Reviewing a nanobody against bacterial 4-hydroxyphenylpyruvate dioxygenase

The target is bacterial 4-hydroxyphenylpyruvate dioxygenase, possibly a single domain of it: MTINFNPLGTDGFEFVEYTAATDDGINDLKRLFDSLGFAEIAKHRSKEAWLYRQGDINFIVNAQPHSQAEEFARIHGPSVCGMAFRVEDAAKAMAHALENGGEQYVTEIGPMELSIPAIYGIGESLLYFVDRYGSSSIYDVDFKFYPDAQKRLAEQDVGSMNWTTLLTT

The starting binder is a nanobody (VHH) of 117 residues: QVQLQESGGGLVQAGGSLRLSCAASGSISSFLSLGWYRQAPGKQRELVAVIIFIVIRYADSVKGRFTISRDNAKNTVYLQMDSLRPEDTAVYYCNAVRLKGGLEEYWGQGTQVTVSS

A model of the two together, with the target as the first chain:
Amino acid sequence: MTINFNPLGTDGFEFVEYTAATDDGINDLKRLFDSLGFAEIAKHRSKEAWLYRQGDINFIVNAQPHSQAEEFARIHGPSVCGMAFRVEDAAKAMAHALENGGEQYVTEIGPMELSIPAIYGIGESLLYFVDRYGSSSIYDVDFKFYPDAQKRLAEQDVGSMNWTTLLTT
Amino acid sequence: QVQLQESGGGLVQAGGSLRLSCAASGSISSFLSLGWYRQAPGKQRELVAVIIFIVIRYADSVKGRFTISRDNAKNTVYLQMDSLRPEDTAVYYCNAVRLKGGLEEYWGQGTQVTVSS
Repeated sequence: MTINFNPLGTDGFEFVEYTAATDDGINDLKRLFDSLGFAEIAKHRSKEAWLYRQGDINFIVNAQPHSQAEEFARIHGPSVCGMAFRVEDAAKAMAHALENGGEQYVTEIGPMELSIPAIYGIGESLLYFVDRYGSSSIYDVDFKFYPDAQKRLAEQDVGSMNWTTLLTT
Repeated sequence: QVQLQESGGGLVQAGGSLRLSCAASGSISSFLSLGWYRQAPGKQRELVAVIIFIVIRYADSVKGRFTISRDNAKNTVYLQMDSLRPEDTAVYYCNAVRLKGGLEEYWGQGTQVTVSS
């Protein structure tokens, strides 16, 4: 099944957020992404969430207890619980989505965390609107990069997987 | 256990097209990753295209020419190959990965694609 996600004139995803119902499922997702050439380069400052990167592609593994991701995983098993679209203006994108029947996701924002506007998508997954991308600025706020993150990215076995920094759809 | 069987390979002229199919013996809707790899003589097996949940990725060498897709109702993964080049000559393998108490990885037997100049 191919899903087309360009509802607001976006040109791609900024990140995709994955979850699983058990610790073993989370570890299996991490192993899958490692095998596909992604590097784990950061952990969220306050949540059980990890940033995996390959080129311009960002995957977040989210294992936060008592969260939308946990509830989503309880219902769906290992799955995509969120997707972030690159937009020119996140507030404008949110206003447009609400005008067209979108339902805003409202949650408490932790100290020093970014407020990324989001609406509910299919199956109560989240659709985020991100207008700061390219220079990794949204990740610098919420994630603590490992001291060797640059080394991990440089030492990826991209030779056997080096086709993989392509578009997402 | 899931069995994967590729079909649709063959001999084709450069610039031509082929459509590979990978039929699974069971449901593919629960798989986290479905993909195509290829191996030319004397080379390492390389990833050609993969569906990771809803994200699709292509090798740079095939981007814009190949299209991966899936049909869950038919338990089949496809690789549409257009504008074929002699360097696309290889055995093409279907791959599928799911979580079931651990990672389970399945491979097809492969189908030969030969692109003549």

Every structure and binding outcome here is computed, not measured. Residues are numbered sequentially along each chain, not by an antibody scheme.

The site includes a target helix carrying Asp28, Leu29, Arg31, Leu32 and Leu36, strands carrying Val16, Tyr18, Gln54, Ile57, Phe59, Val80 and Met83, the loop residues Phe38 and Pro78, and a stretch from Gly159 to Leu166. At the start, binder residues Ile52, Phe53, Ile54, Val55 and Arg57 of CDR2 lie mainly against the strands. The binder's Leu32 in CDR1 and Val97, Leu99 and Leu103 in CDR3 meet the helix, and its framework Leu47 touches target Met161. Each substitution is made on the working design, meaning the best one so far.

The first design changes binder Phe53 to Thr in CDR2, and predicted affinity rises sharply. The phenyl ring lies against target Tyr18, Leu29, Pro78, Ser79 and Val80. Threonine keeps only Tyr18 and Val80, but adds a hydrogen bond to Tyr18. The binder also shifts, so that its Ile54 reaches target Phe13 and Val16 and its Arg57 hydrogen-bonds to the backbone of target Leu36. A small polar residue may let the loop seat better, though the effects of size and hydrogen bonding cannot be separated. This becomes the working design.

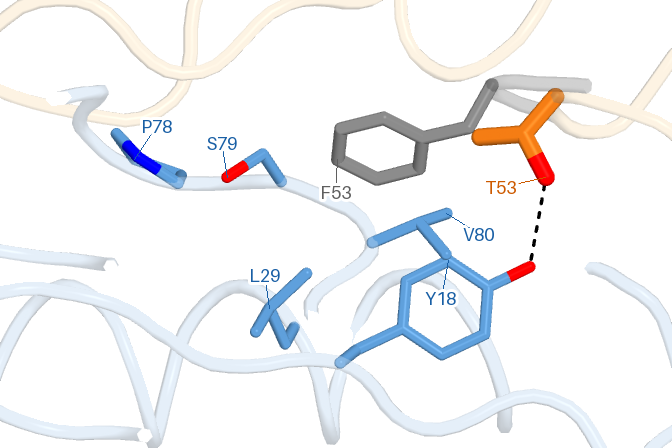
Binder Phe53 (gray) to Thr (orange), with target Tyr18, Leu29, Pro78, Ser79 and Val80 in blue. Throughout, dashed lines are the polar contacts of just the one model drawn; the discussion ignores those that don't recur across predictions.

With Leu99 to Phe in CDR3, the binder is predicted to bind worse. Leucine touches target Asp28, Leu29 and Pro78, whereas phenylalanine misses Leu29. The pose moves, and binder Ile54 comes away from target Phe13. The rigid ring may be awkward to accommodate in this particular design, and Leu99 stays.

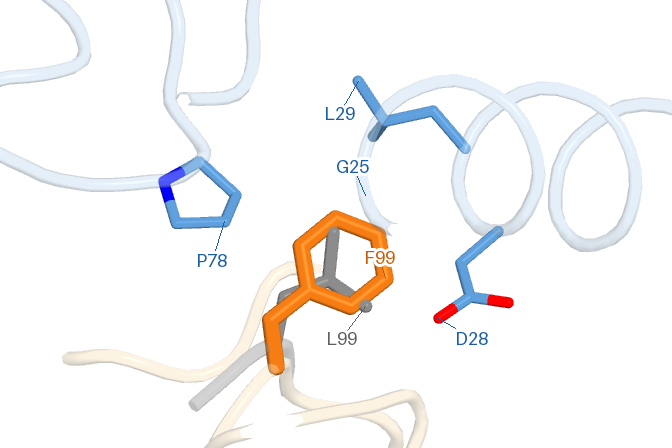
Binder Leu99 to Phe, beside target Gly25, Asp28, Leu29 and Pro78.

Changing binder Arg57 to Met in CDR2 gives higher predicted affinity. Arginine hydrogen-bonds to target Gln54 and the backbone of Leu36. Methionine gives up those bonds and settles against target Phe38 and Ile57, a hydrophobic patch that plausibly prefers a flexible, uncharged chain. Elsewhere, binder Leu32 gains target Pro78, binder Ser33 gains target Leu32, and a backbone hydrogen bond links binder Ile52 to target Tyr18, although binder Ile54 loses target Phe13. Met57 is carried forward.

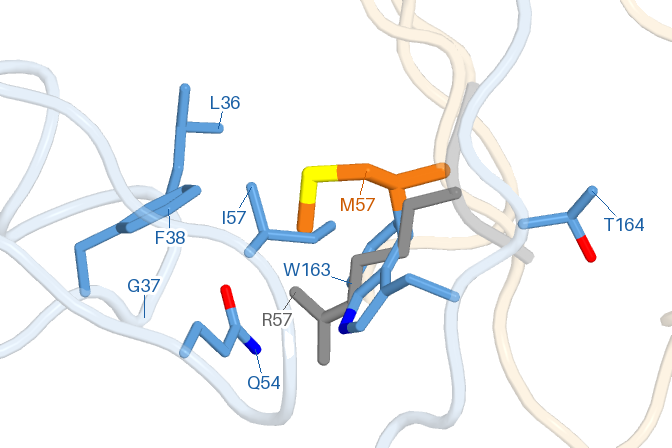
Binder Arg57 to Met, among target Leu36, Phe38, Gln54 and Ile57.

A design with Val55 to Pro in CDR2 underperforms in silico. Valine rests on target Phe59, and proline adds Val16 and Trp163. However, binder Thr53 loses both its hydrogen bond and its packing with target Tyr18, and binder Leu103 loses a backbone hydrogen bond to target Asp28. Proline restricts the backbone, and the resulting adjustment may cost more than the added packing returns. Val55 is kept.

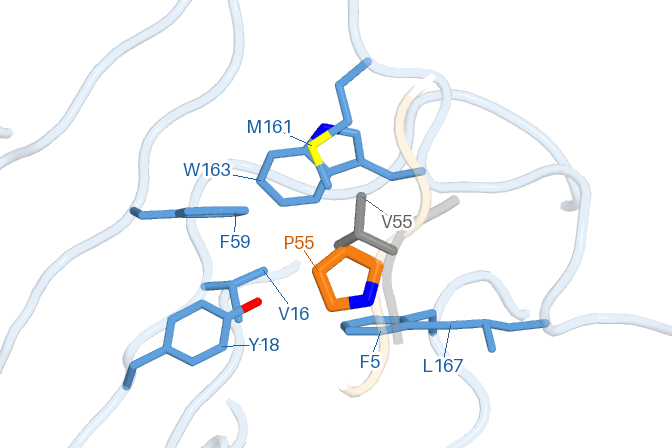
Binder Val55 to Pro, with target Val16, Tyr18, Phe59 and Trp163.

Predicted affinity falls with Ser33 to Gly in the binder's CDR1. Serine touches target Leu32, while glycine makes no lasting contact, and the hydrogen bond from binder Thr53 to target Tyr18 disappears. Removing the side chain probably leaves a gap against the helix and may loosen the loop. The working design retains Ser33.

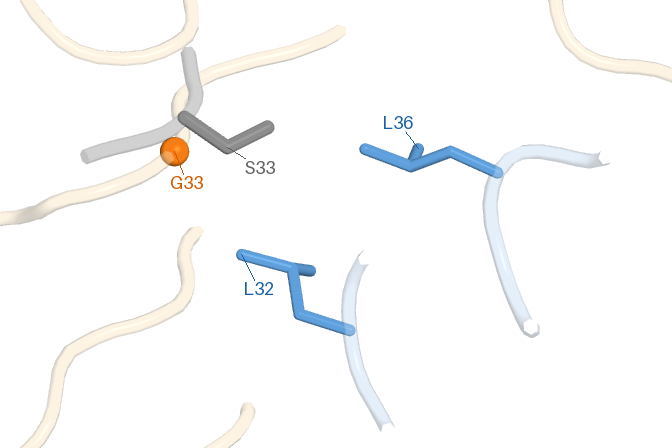
Binder Ser33 to Gly, next to target Leu32 and Leu36.

The substitution Leu103 to Tyr in CDR3 outperforms the working design in silico. Leucine contacts only target Asp28, through packing and a backbone hydrogen bond. Tyrosine preserves both and extends along the helix to target Arg31 and Leu32. A broad ring suits the aliphatic parts of those side chains, which seems to outweigh the loss of contacts from binder Ile56, Asp60 and Leu99 to target Leu166, Asn162 and Gly25, respectively. Tyr103 joins the working design.

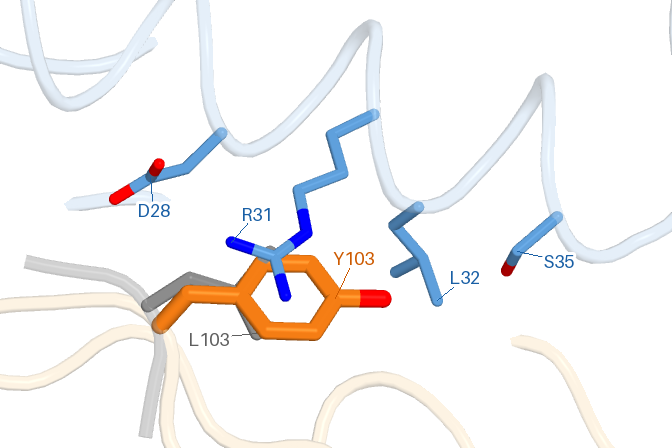
Binder Leu103 to Tyr, alongside target Asp28, Arg31, Leu32 and Ser35.

Taking binder Tyr103 to Asp makes predicted affinity far lower. Aspartate forms a salt bridge with target Arg31, but it sacrifices the ring's packing and the backbone hydrogen bond, and puts a negative charge near target Asp28. Binder Thr53 also parts from target Tyr18 and Val80. Repulsion and lost packing together probably overwhelm the salt bridge, so Tyr103 stays.

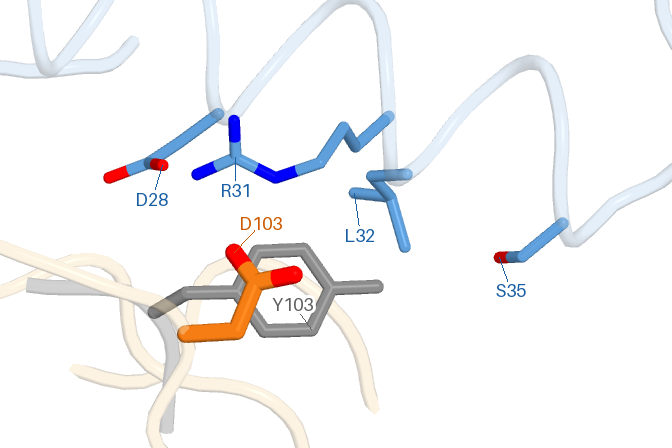
Binder Tyr103 to Asp, with target Asp28, Arg31, Leu32 and Ser35.

Tyr58 to Asn in the binder's CDR2 leaves predicted affinity about the same. Tyrosine only grazes target Gly159, Ser160 and Asn162. Asparagine hydrogen-bonds to Asn162 through backbone atoms, but such bonds may simply replace ones made with water. The substitution is not adopted.

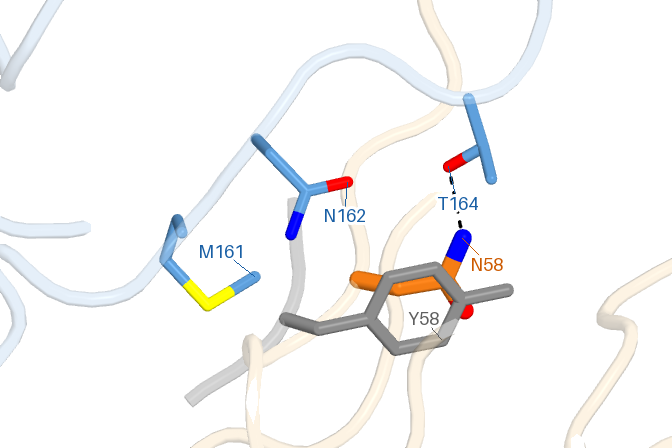
Binder Tyr58 to Asn, near target Met161, Asn162 and Thr164.

With Leu32 to Phe in CDR1, the binder performs much as before in silico. Its leucine touches target Leu32 and Pro78, and the ring adds target Tyr18 and Leu29. Other contacts are traded: binder Ile56 gains a backbone hydrogen bond with target Thr165, for instance, while binder Ser33 loses target Leu32 and binder Leu99 loses target Asp28. Gains and losses appear to cancel, and the leucine remains.

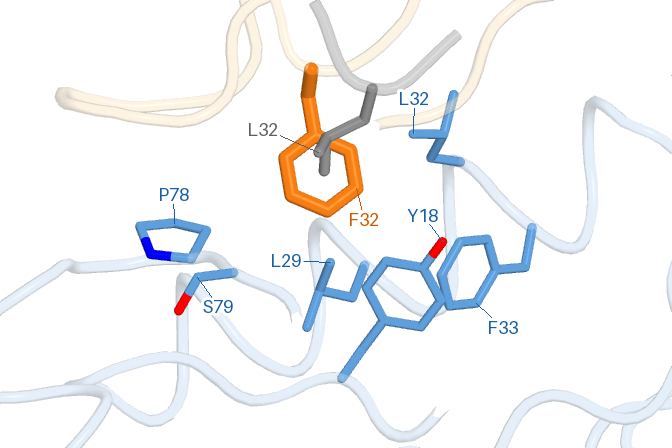
Binder Leu32 to Phe, among target Tyr18, Leu29, Leu32 and Pro78.

Binder Leu99 to Phe returns, now alongside Met57 and Tyr103, and predicted affinity is essentially unchanged. This time the ring keeps target Asp28, Leu29 and Pro78 and adds Leu32, while binder Tyr103 loses its backbone hydrogen bond to target Asp28. The contrast with the earlier result suggests that the ring's cost depends on the surrounding interface. Leu99 is retained.

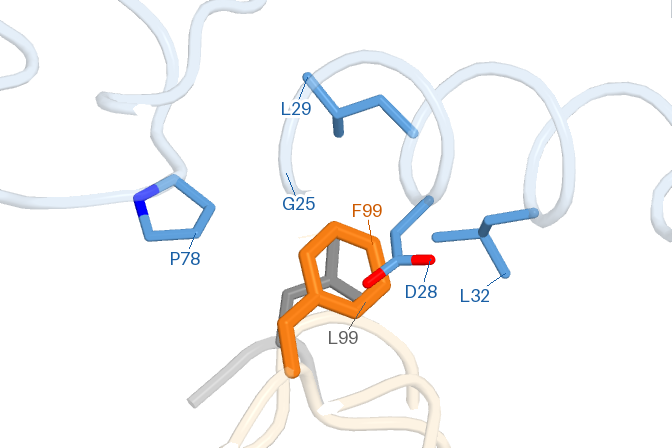
Binder Leu99 to Phe, with target Gly25, Asp28, Leu29, Leu32 and Pro78.

Shortening binder Ile54 to Val in CDR2 makes no clear difference to predicted affinity. Both residues reach target Val16 and Met83, so the extra carbon seems dispensable. The backbone hydrogen bond between binder Ile52 and target Tyr18 goes without evident penalty. The working design keeps Ile54.

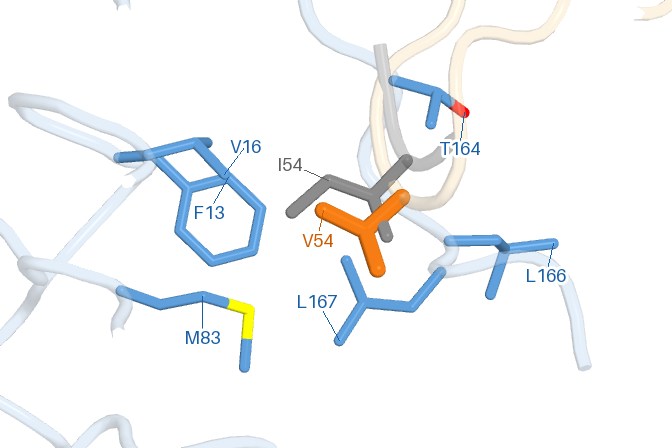
Binder Ile54 to Val, beside target Phe13, Val16 and Met83.

The design with Ile56 to Pro in CDR2 is predicted to bind worse. Isoleucine pairs its backbone with that of target Asn162 and leans on Thr164. Proline loses the hydrogen bond and scarcely reaches Thr164, and binder Ile54 slips off target Val16. Proline has no amide hydrogen and fits poorly into strand-like pairing, which likely explains the result. Ile56 stays.

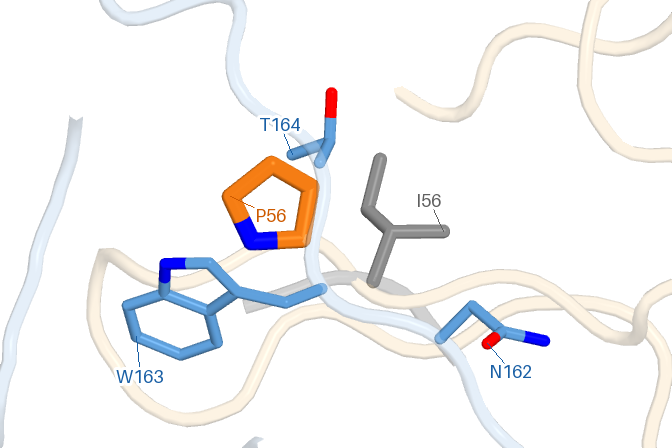
Binder Ile56 to Pro, alongside target Asn162, Trp163 and Thr164.

Predicted affinity holds level with binder Leu99 to Arg. Arginine exchanges leucine's contacts with target Leu29 and Pro78 for a contact with Gly25 and a salt bridge to Asp28. Binder Thr53 loses target Val80 and its hydrogen bond to target Tyr18. The charge pair may just offset these losses, and the substitution is not carried forward.

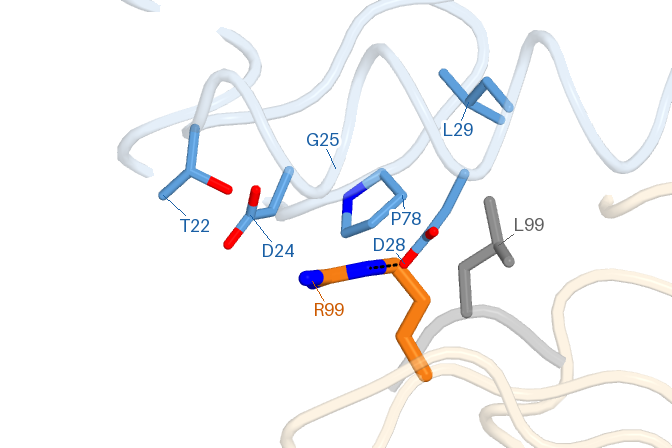
Binder Leu99 to Arg, near target Gly25, Asp28, Leu29 and Pro78.

Binder Leu99 to Ile roughly matches the working design in silico. Both isomers touch target Asp28, Leu29 and Pro78, so the position of the branch appears unimportant here. Leucine remains in place.

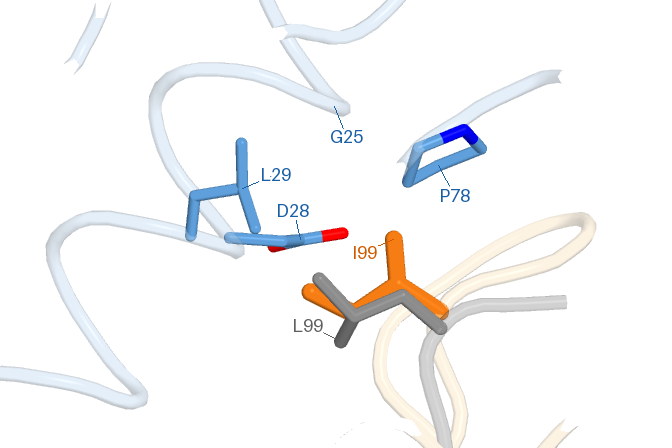
Binder Leu99 to Ile, with target Gly25, Asp28, Leu29 and Pro78.

After Ser33 to Val in CDR1, the binder is predicted to bind about as well. Valine keeps serine's contact with target Leu32 and adds Leu36. Taken with the glycine result, this suggests that having a small side chain matters more than its polarity. Ser33 is kept.

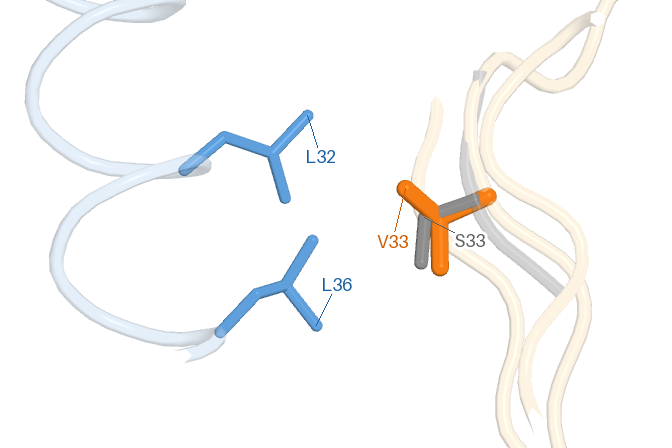
Binder Ser33 to Val, next to target Leu32 and Leu36.

Trimming binder Leu32 to Val leaves predicted affinity roughly where it is. Valine holds target Leu32 but no longer reaches Pro78, and CDR2 redistributes its contacts over target Val16, Tyr18 and Val80. Since phenylalanine is also neutral, the position seems to accept hydrophobic residues of varied size. The working design is unchanged.

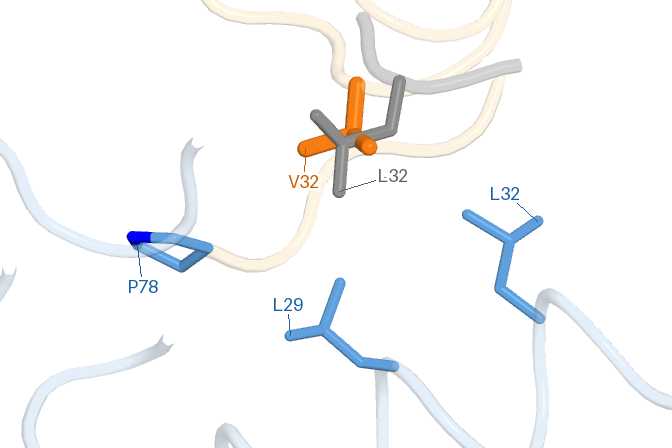
Binder Leu32 to Val, beside target Leu29, Leu32 and Pro78.

The best design overall combines Phe53 to Thr, Arg57 to Met and Leu103 to Tyr. Its predicted affinity is far higher than that of the start, and its interface is modelled with confidence.

Its sequence is: QVQLQESGGGLVQAGGSLRLSCAASGSISSFLSLGWYRQAPGKQRELVAVIITIVIMYADSVKGRFTISRDNAKNTVYLQMDSLRPEDTAVYYCNAVRLKGGYEEYWGQGTQVTVSS

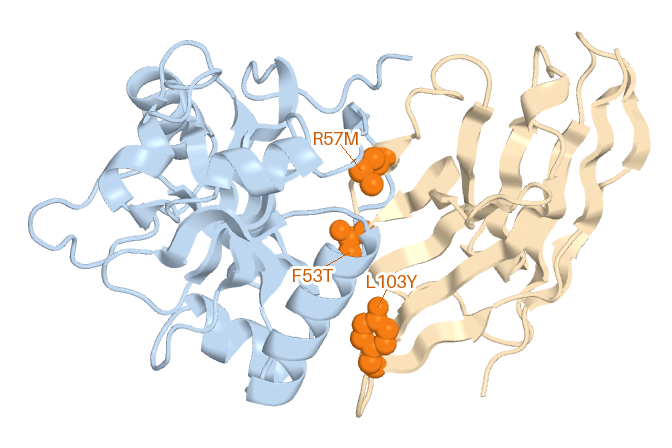
The whole final complex, with the target pale blue, the binder pale orange and the side chains that differ from the start as orange spheres.

The predictions favor a binder whose largely hydrophobic CDR2 covers the target's strands while CDR1 and CDR3 cover the helix. At binder position 53, small, polar threonine is much preferred to phenylalanine beside target Tyr18. Its hydrogen bond vanishes in several designs with lower predicted affinity, but also in a neutral one, so that bond alone does not decide the outcome. Binder position 57 favors methionine over arginine, against target Phe38 and Ile57, and position 103 favors tyrosine spanning target Asp28, Arg31 and Leu32. Binder Ile52, Ile54, Val55 and Val97 supply the surrounding hydrophobic packing, though positions 52 and 97 are untested, and Ile56 pairs with the backbone of target Asn162.

There is latitude at binder positions 32, 54, 58 and 99, and position 33 takes serine or valine, but extra contacts at these places bring no predicted gain, and phenylalanine at 99 is neutral at best. The predictions argue against proline at 55 or 56, glycine at 33 and, most strongly, aspartate at 103, where a charge that pairs with target Arg31 also sits close to target Asp28.